Interviewer: The binder covers a patch of strands, loops and helices on MJ0327, an uncharacterized protein from Methanocaldococcus jannaschii, where hydrophobic side chains lie among charged ones.

The target is: MINMKVAISMDVDKISNSFEDCKYFLIVRIDDNEVKSTKVIFNDESGKKSIVKENVNAIICKNISEENYKKFSKKIEIYHAEGDDVDKNISLFIEGELSKISNP

The starting antibody Fv is: VH: EVQLVQSGAEVKKPGASVKVSCKASGYTFTDYYIHWVRQAPGQGLEWIGYIYPKKGFTTYRRKFQGRVTMTADTSTSTVYMELSSLRSEDTAVYYCARDSGSGEYRGELDYWGQGTLVTVSS VL: DVQVTQSPSSLSASVGDRVTITCRSSQSKLLISSKKYLSWYLHKPGKAPQLLIYEVSNRASGVPDRFSGSGSGTDFTLTISSLQPEDFATYYCQQLYLDILTFGQGTKVEIK

In silico complex, binder last:
Amino acid sequence: MINMKVAISMDVDKISNSFEDCKYFLIVRIDDNEVKSTKVIFNDESGKKSIVKENVNAIICKNISEENYKKFSKKIEIYHAEGDDVDKNISLFIEGELSKISNP
Amino acid sequence: EVQLVQSGAEVKKPGASVKVSCKASGYTFTDYYIHWVRQAPGQGLEWIGYIYPKKGFTTYRRKFQGRVTMTADTSTSTVYMELSSLRSEDTAVYYCARDSGSGEYRGELDYWGQGTLVTVSS
Amino acid sequence: DVQVTQSPSSLSASVGDRVTITCRSSQSKLLISSKKYLSWYLHKPGKAPQLLIYEVSNRASGVPDRFSGSGSGTDFTLTISSLQPEDFATYYCQQLYLDILTFGQGTKVEIK
Repeated sequence: MINMKVAISMDVDKISNSFEDCKYFLIVRIDDNEVKSTKVIFNDESGKKSIVKENVNAIICKNISEENYKKFSKKIEIYHAEGDDVDKNISLFIEGELSKISNP
Repeated sequence: EVQLVQSGAEVKKPGASVKVSCKASGYTFTDYYIHWVRQAPGQGLEWIGYIYPKKGFTTYRRKFQGRVTMTADTSTSTVYMELSSLRSEDTAVYYCARDSGSGEYRGELDYWGQGTLVTVSS
Repeated sequence: DVQVTQSPSSLSASVGDRVTITCRSSQSKLLISSKKYLSWYLHKPGKAPQLLIYEVSNRASGVPDRFSGSGSGTDFTLTISSLQPEDFATYYCQQLYLDILTFGQGTKVEIK
């Protein structure tokens, strides 16, 4: 993966059960299959707009509403998290092992 | 000049609660995260959590979940940390500290309050 | 949780000595850029802690250049090139993981 930005919906140290009600988004920049940086963007209306402004290529979440799926899926690939461990899900994402969400 | 001024020392019995205040001055209060860190006697620094006063966002280290509550009063530029169900191991100096990021969370604590000694004894 | 371990726990030194303190982060987390999210603090009894180094190697404002930080992998170092009387204190490393801060257990630098 080269120059990828991934947004992960977070609750403290775990992936949130809800994209809409997560505490923050972790923006992870991946280049040459390595994590290069992370950035915390808190979940409010401004935070959701900041995801778009960050030019995010993908979202990793456990669950997403149909409304938000339609909003983001036109430009952003949305992946289903496997469990709530962030490091595991980033490894799976880099390896191409996460399933895309196509029917929320 | 950035200043964080904390409330005075407290003596509490096990099972009680304590509420420590931290009054900020010299900067735009609502733009900066405020962290709480404690030091028990003979121990190192231990991070408790943070509050973002502009939005009231909080995160607490898991061991404190359910016992700690952080609040902010923007009209007085003051944050509060309340710790309930006190035990003897909660005896510590409690510090508030400002995150260095303006509108941004950096996890770098550039200004600290003077500390508040909380003593829990039977 | 991420663990951060300092070495040594304490040391005795004289004014003018070169002092080196190490900090080791646990290796179980992929998100940790070991060089980006580590800070060092100085703490004297009865005083508030003071930020010395952020992002591994950047000195905070007003910090003398005798303080330097470096890191490789999960190992990080604070160096005081020539210890001054005001430098006798306890030093803490601190790592940011996700939105959680974790401090090392501290290194006490005492007068020999």

Designer: Every structure and outcome here is computed, with no measured affinity behind it. Numbering is sequential along each chain. Binder residues carry VH or VL; the others are the target's. Each candidate is built from, and compared with, the best design so far.

Interviewer: VL p.Lys29Tyr replaces a CDR-L1 lysine resting against target Asp87. Does it outperform the start?

Designer: No, it probably underperforms in the prediction. The tyrosine has no reliable placement, so the cause is unclear.

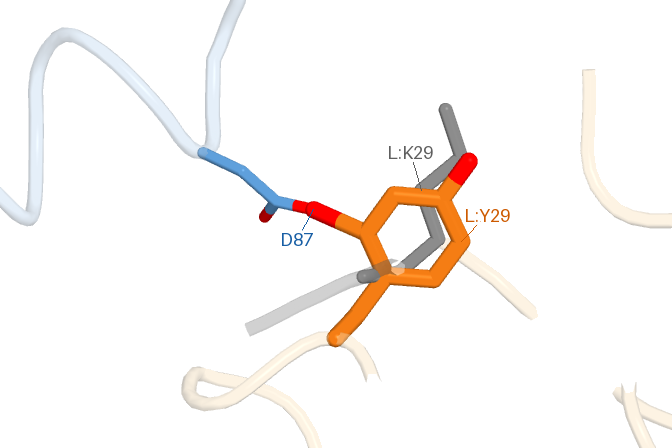
VL p.Lys29Tyr beside Asp87, with the old side chain gray, the new one orange and target residues blue. Here and below, any dashes link polar atoms that lie close in one sampled model; a bond that most other predictions lack is treated as absent in the text.

Interviewer: VL Leu30 touches Ser91 and hydrogen-bonds to Asp87 through its backbone. Does VL p.Leu30Arg hold on more tightly?

Designer: Seemingly not; its predicted grip stays similar. Arginine forms salt bridges with Asp85 and Asp87, but VL Tyr97 loses its hydrogen bond to Asp87, perhaps cancelling the gain. Leucine stays.

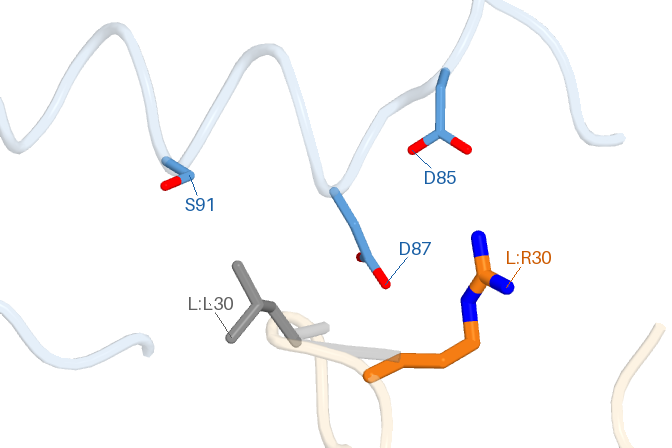
VL p.Leu30Arg with target Asp85, Asp87 and Ser91.

Interviewer: In CDR-H3, VH Tyr105 lies against Val40. Is VH p.Tyr105Met likely to harm binding?

Designer: Yes, it is predicted to be harmful. Methionine's position is uncertain, leaving no contacts to explain why.

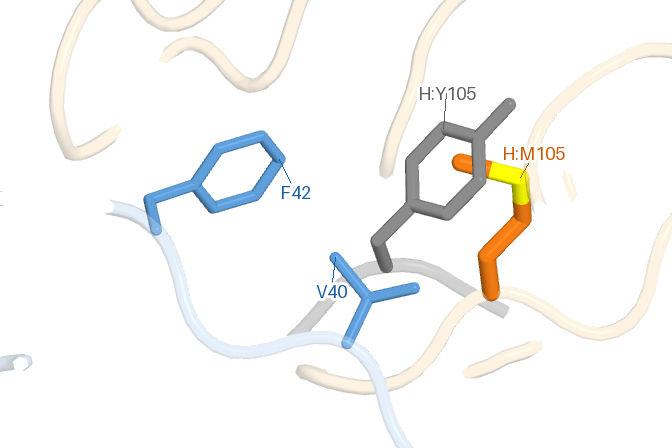
VH p.Tyr105Met with target Val40 and Phe42.

Interviewer: VL p.Lys29Tyr + p.Leu30Tyr + p.Leu31Val changes a stretch touching Val35, Asp87, Ile90 and Ser91. Does it bind more tightly or more loosely?

Designer: More loosely, as modelled, with no dependable pose. Two adjacent rings may crowd the target helix, though no replacement can be singled out.

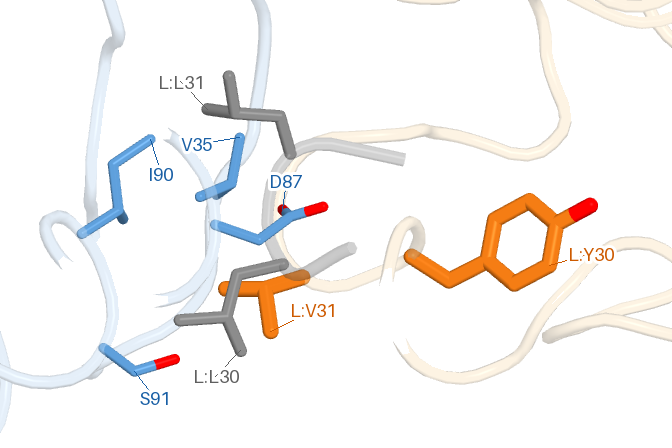
VL p.Leu30Tyr + p.Leu31Val with target Val35, Asp87, Ile90 and Ser91, the old binder overlaid on the new pose.

Interviewer: VL Ser28 grazes Asp87, while in CDR-L3, VL Leu98 touches Asp13 and Val86, and VL Ile100 touches Val12 and Asp13. Does VL p.Ser28His + p.Leu98Trp + p.Ile100Arg outperform the start?

Designer: No, it is predicted to underperform. The geometry is unresolved, but bulky or charged groups may fit poorly against those valines.

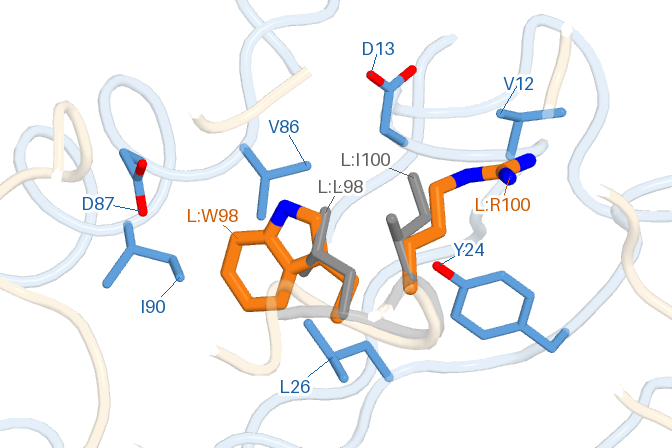
VL p.Leu98Trp + p.Ile100Arg with target residues including Val12, Asp13 and Val86.

Interviewer: VL p.Leu30Tyr + p.Tyr37Ala + p.Leu98Lys replaces the leucines at Asp87 and Val86, and a tyrosine hydrogen-bonded to Thr38. Does it hold more tightly?

Designer: Seemingly not; its computed grip loosens. No clear pose emerges, but alanine cannot reproduce the tyrosine's side-chain hydrogen bonding, which may contribute.

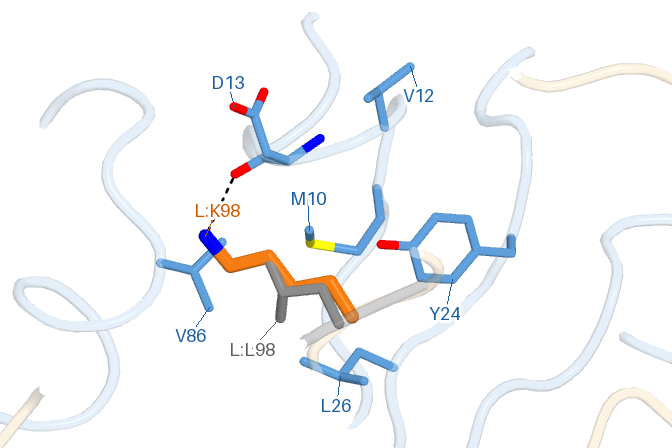
VL p.Leu98Lys with target residues including Asp13, Leu26 and Val86.

Interviewer: VH Lys55 brushes Asp44, VH Gly103 has no steady partner, and VL Tyr97 hydrogen-bonds to Asp87. Is VH p.Lys55Arg + VH p.Gly103Ser + VL p.Tyr97His likely to be harmful?

Designer: Yes, harm is predicted. The shorter histidine might fail to reach Asp87, though none of the new residues is placed with confidence.

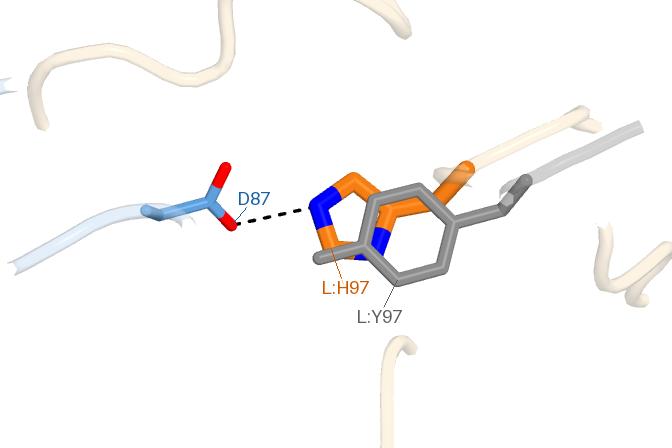
VL p.Tyr97His with target Asp87.

Interviewer: VH p.Thr58Glu + VL p.Tyr37Trp + VL p.Ile100Tyr changes residues that respectively bond to Lys23 through the backbone, bond to Thr38, and touch Val12 and Asp13. Tighter or looser?

Designer: Looser, by prediction. The larger aromatics may be hard to accommodate, but the structure is too uncertain to tell.

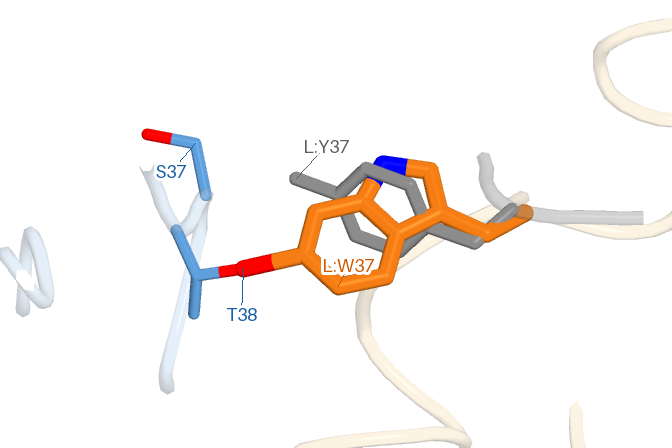
VL p.Tyr37Trp with target Ser37 and Thr38.

Interviewer: VL p.Lys29Asn changes the lysine against Asp87 again. Does this candidate outperform the start?

Designer: No, they are predicted to perform alike. Asparagine hydrogen-bonds to Asp87, while VL Leu30 trades Ser91 for Val35. The new bond may only make up for the lost charge attraction.

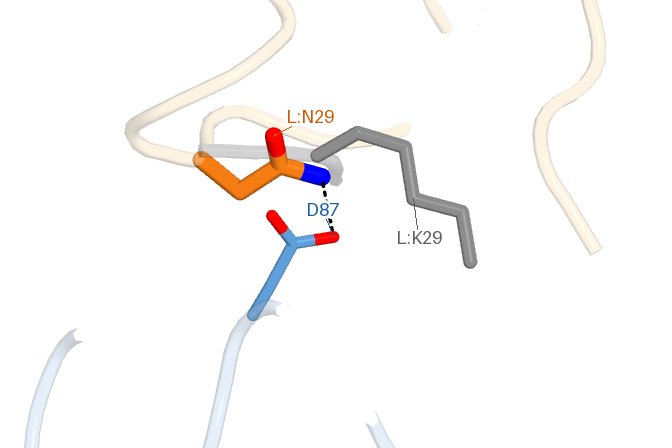
VL p.Lys29Asn with target Asp87.

Interviewer: VH p.Tyr105Ile + VL p.Leu30Ser + VL p.Asp99Pro replaces the tyrosine on Val40, the leucine at Asp87 and Ser91, and an aspartate on Tyr24. Does it hold more tightly?

Designer: Seemingly not; its modelled grip probably loosens. Proline could distort CDR-L3, although no trustworthy pose confirms that.

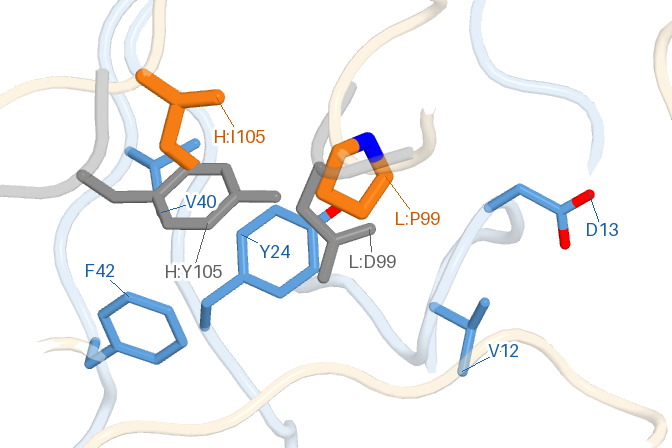
VL p.Asp99Pro + VH p.Tyr105Ile with target residues including Tyr24 and Val40.

Interviewer: Is VH p.Lys55Arg alone, at the CDR-H2 lysine brushing Asp44, likely to be harmful?

Designer: No, it is predicted to be neutral. Arginine gains a salt bridge to Asp44 and a hydrogen bond to Ser46, perhaps worth little more than the water displaced. The start remains the best design so far.

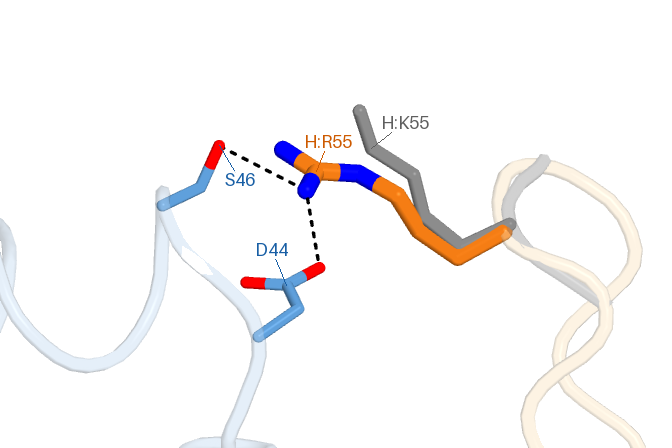
VH p.Lys55Arg with target Asp44 and Ser46, the old binder overlaid on the new pose.

Interviewer: VH Phe57 lies against Phe42 and Asp44, VH Tyr105 meets Val40, and VL Ile32 has no steady contact. Does VH p.Phe57Tyr + VH p.Tyr105Ile + VL p.Ile32Val outperform the start?

Designer: Yes, it is predicted to, and all three carry forward. VH Tyr57 keeps the ring packing and adds a hydrogen bond to Asp44. VL Val32 nestles against Thr38, Val86 and Ile90, its backbone bonding to Asp87, while VH Ile105 makes no lasting contact. Either set of new contacts could explain the gain.

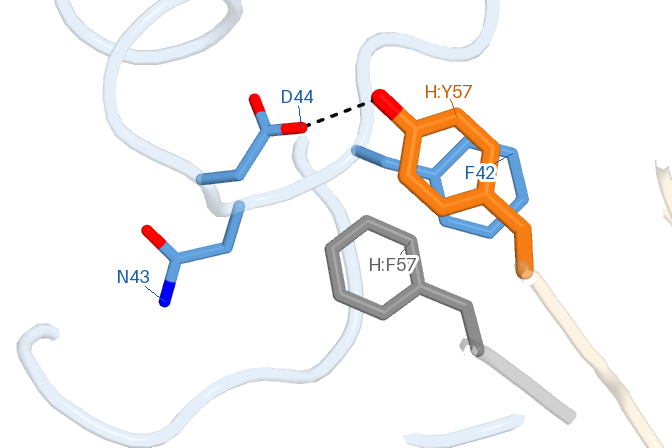
VH p.Phe57Tyr with target Phe42, Asn43 and Asp44.

Interviewer: In CDR-L3, VL Asp99 rests on Tyr24. Does VL p.Asp99Gln hold more tightly than that design?

Designer: Seemingly yes, and far more tightly in the prediction, so it is kept. Glutamine retains Tyr24 and reaches Val40. A longer, neutral side chain probably suits this largely hydrophobic strand surface, where burying a charge is costly.

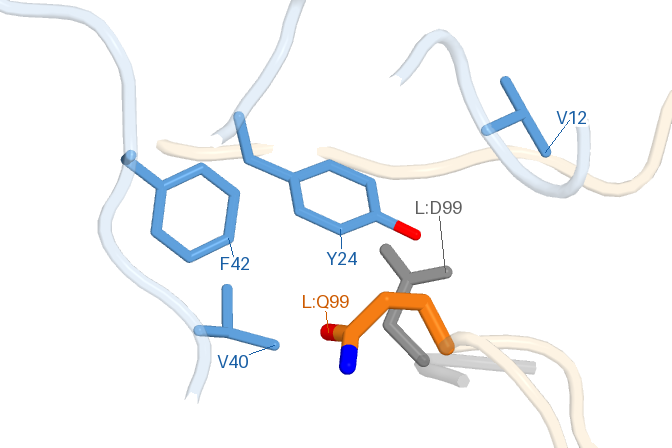
VL p.Asp99Gln with target Val12, Tyr24, Val40 and Phe42.

Interviewer: VL Lys36, in CDR-L1, has no stable target contact. Is VL p.Lys36Asp likely to be harmful?

Designer: No, it is computed to be neutral, and lysine stays. Aspartate finds no partner either, which may be why reversing the charge matters so little.

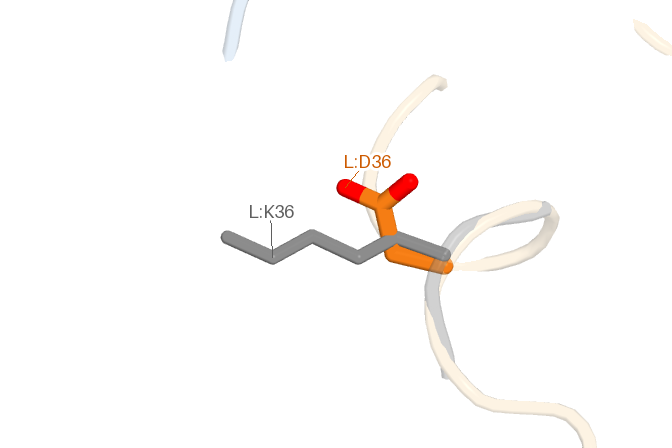
VL p.Lys36Asp, with no target residue near enough to draw.

Interviewer: VL Leu30 now only skims Asp87, and VL Gln99 touches Tyr24 and Val40. Does VL p.Leu30Ser + p.Gln99Asp bind more tightly or more loosely?

Designer: More loosely, as predicted by the model. Serine hydrogen-bonds to Asp87, but VL Tyr97 loses its bond there, and aspartate gives up Val40. Restoring aspartate is the likelier cause, since the opposite replacement helps on its own.

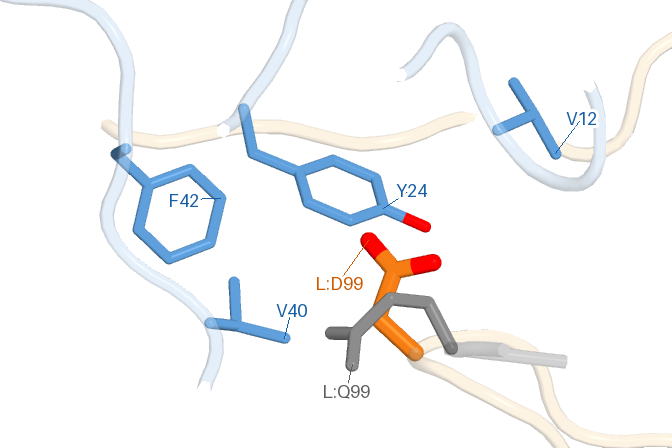
VL p.Gln99Asp with target Val12, Tyr24, Val40 and Phe42.

Interviewer: VL p.Leu31Val + p.Gln99Phe replaces a leucine grazing Val35 and Asp87, and that same glutamine. Does it outperform the best design so far?

Designer: No, it is expected to underperform. Valine contacts Asp87 and Ile90, while phenylalanine spreads over Leu26, Thr38, Lys39 and Val40 but leaves Tyr24. Fit may matter more than breadth of contact, though either replacement could be responsible.

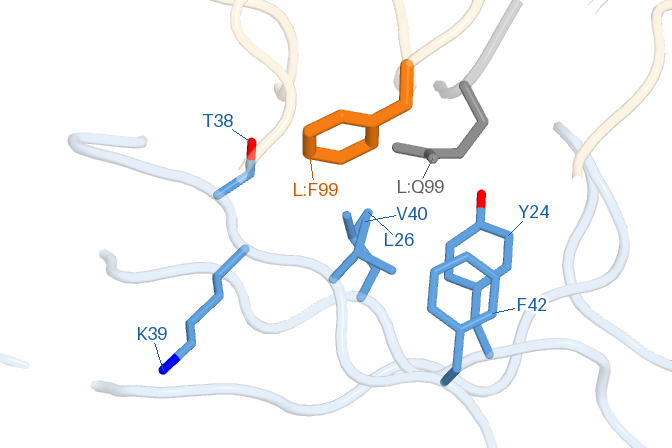
VL p.Gln99Phe with target residues including Tyr24, Leu26, Thr38 and Val40.

Interviewer: VH p.Ser102Pro + VL p.Leu30Ser changes a CDR-H3 serine without steady contacts and the leucine skimming Asp87. Does it hold more tightly?

Designer: Seemingly yes, by a slight predicted margin, and both carry forward. VL Ser30 hydrogen-bonds to Asp87, a natural partner for a hydroxyl. Proline stays free of steady contacts but might stiffen its loop. Their contributions cannot be separated.

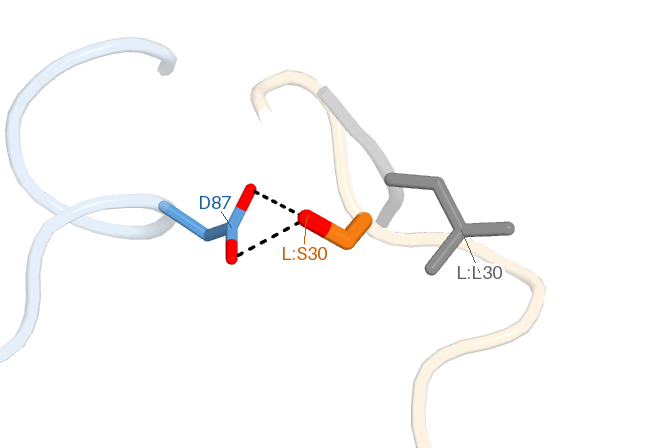
VL p.Leu30Ser with target Asp87.

Interviewer: VH Tyr33 brushes Phe42, VH Tyr57 engages Phe42 and Asp44, and VL Tyr97 bonds to Asp87. Is VH p.Tyr33Leu + VH p.Tyr57Ile + VL p.Tyr97His likely to be harmful?

Designer: Yes, according to the prediction. Leucine and isoleucine both touch Phe42, but the tyrosine hydrogen bonds to Asp44 and Asp87 disappear. That plausibly outweighs a new salt bridge from VH Lys55 to Asp44.

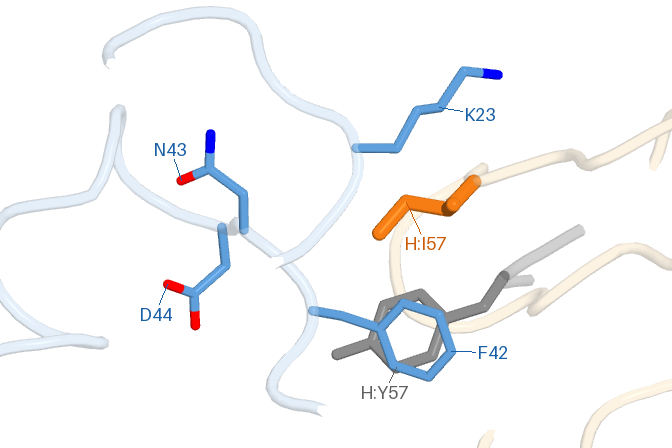
VH p.Tyr57Ile with target Lys23, Phe42, Asn43 and Asp44.

Interviewer: VH p.Tyr33Ala + VH p.Ile105Pro + VL p.Gln99Pro replaces the tyrosine brushing Phe42, an unengaged isoleucine, and the glutamine on Tyr24 and Val40. Tighter or looser?

Designer: Far looser, as computed. VL Pro99 keeps only Tyr24, neither new VH residue holds a contact, and VH Thr58 loses its backbone bond to Lys23. The prolines may reshape both CDR3 loops.

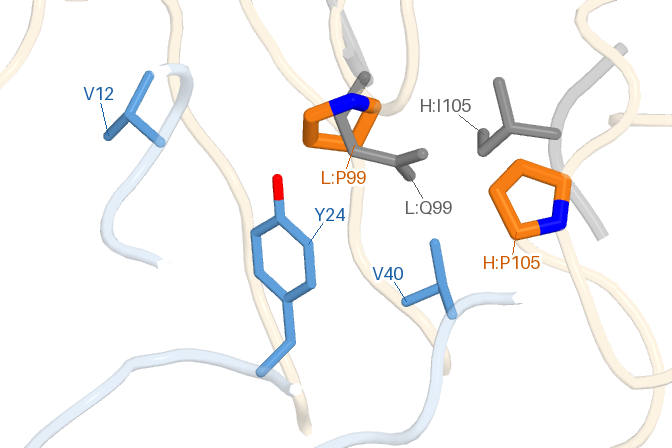
VL p.Gln99Pro + VH p.Ile105Pro with target Val12, Tyr24 and Val40.

Interviewer: Which candidate ranks highest overall?

Designer: The one carrying VH p.Phe57Tyr + p.Ser102Pro + p.Tyr105Ile and VL p.Leu30Ser + p.Ile32Val + p.Asp99Gln. It is predicted to bind far better than the start, with a confidently modelled interface.

Its sequence is: VH: EVQLVQSGAEVKKPGASVKVSCKASGYTFTDYYIHWVRQAPGQGLEWIGYIYPKKGYTTYRRKFQGRVTMTADTSTSTVYMELSSLRSEDTAVYYCARDSGPGEIRGELDYWGQGTLVTVSS VL: DVQVTQSPSSLSASVGDRVTITCRSSQSKSLVSSKKYLSWYLHKPGKAPQLLIYEVSNRASGVPDRFSGSGSGTDFTLTISSLQPEDFATYYCQQLYLQILTFGQGTKVEIK

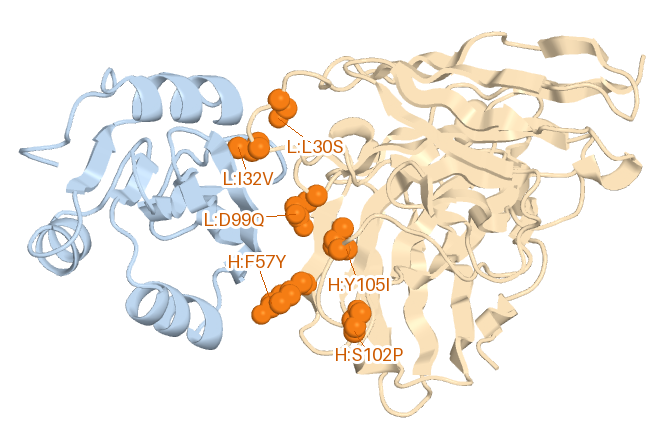
The whole final complex, with the target pale blue, the binder pale orange and side chains differing from the start as orange spheres.

Interviewer: What does this target want from a binder?

Designer: The predictions most clearly favor neutral, flexible glutamine at VL 99, spanning Tyr24 and Val40. They also favor designs that surround Asp87 with hydrogen-bond donors: VL Ser30, VL Tyr97 and the backbones of VL Leu31 and VL Val32. Aromatics at VH 50 and VH 57 cover Phe42, with tyrosine at the latter also bonding to Asp44.

Aliphatic side chains at VL 32, VL 98 and VL 100 cover Val86 and Val12. The backbone of VH Thr58 holds Lys23, and the framework residue VH Arg62 pairs with Asp13.

The predictions disfavor aspartate at VL 99, methionine at VH 105 and probably tyrosine at VL 29. On the weaker evidence of combined replacements, they also disfavor proline or phenylalanine at VL 99, large or charged residues at VL 98 and VL 100, and losing VL Tyr37 or VL Tyr97. Extra salt bridges alone bring no predicted gain.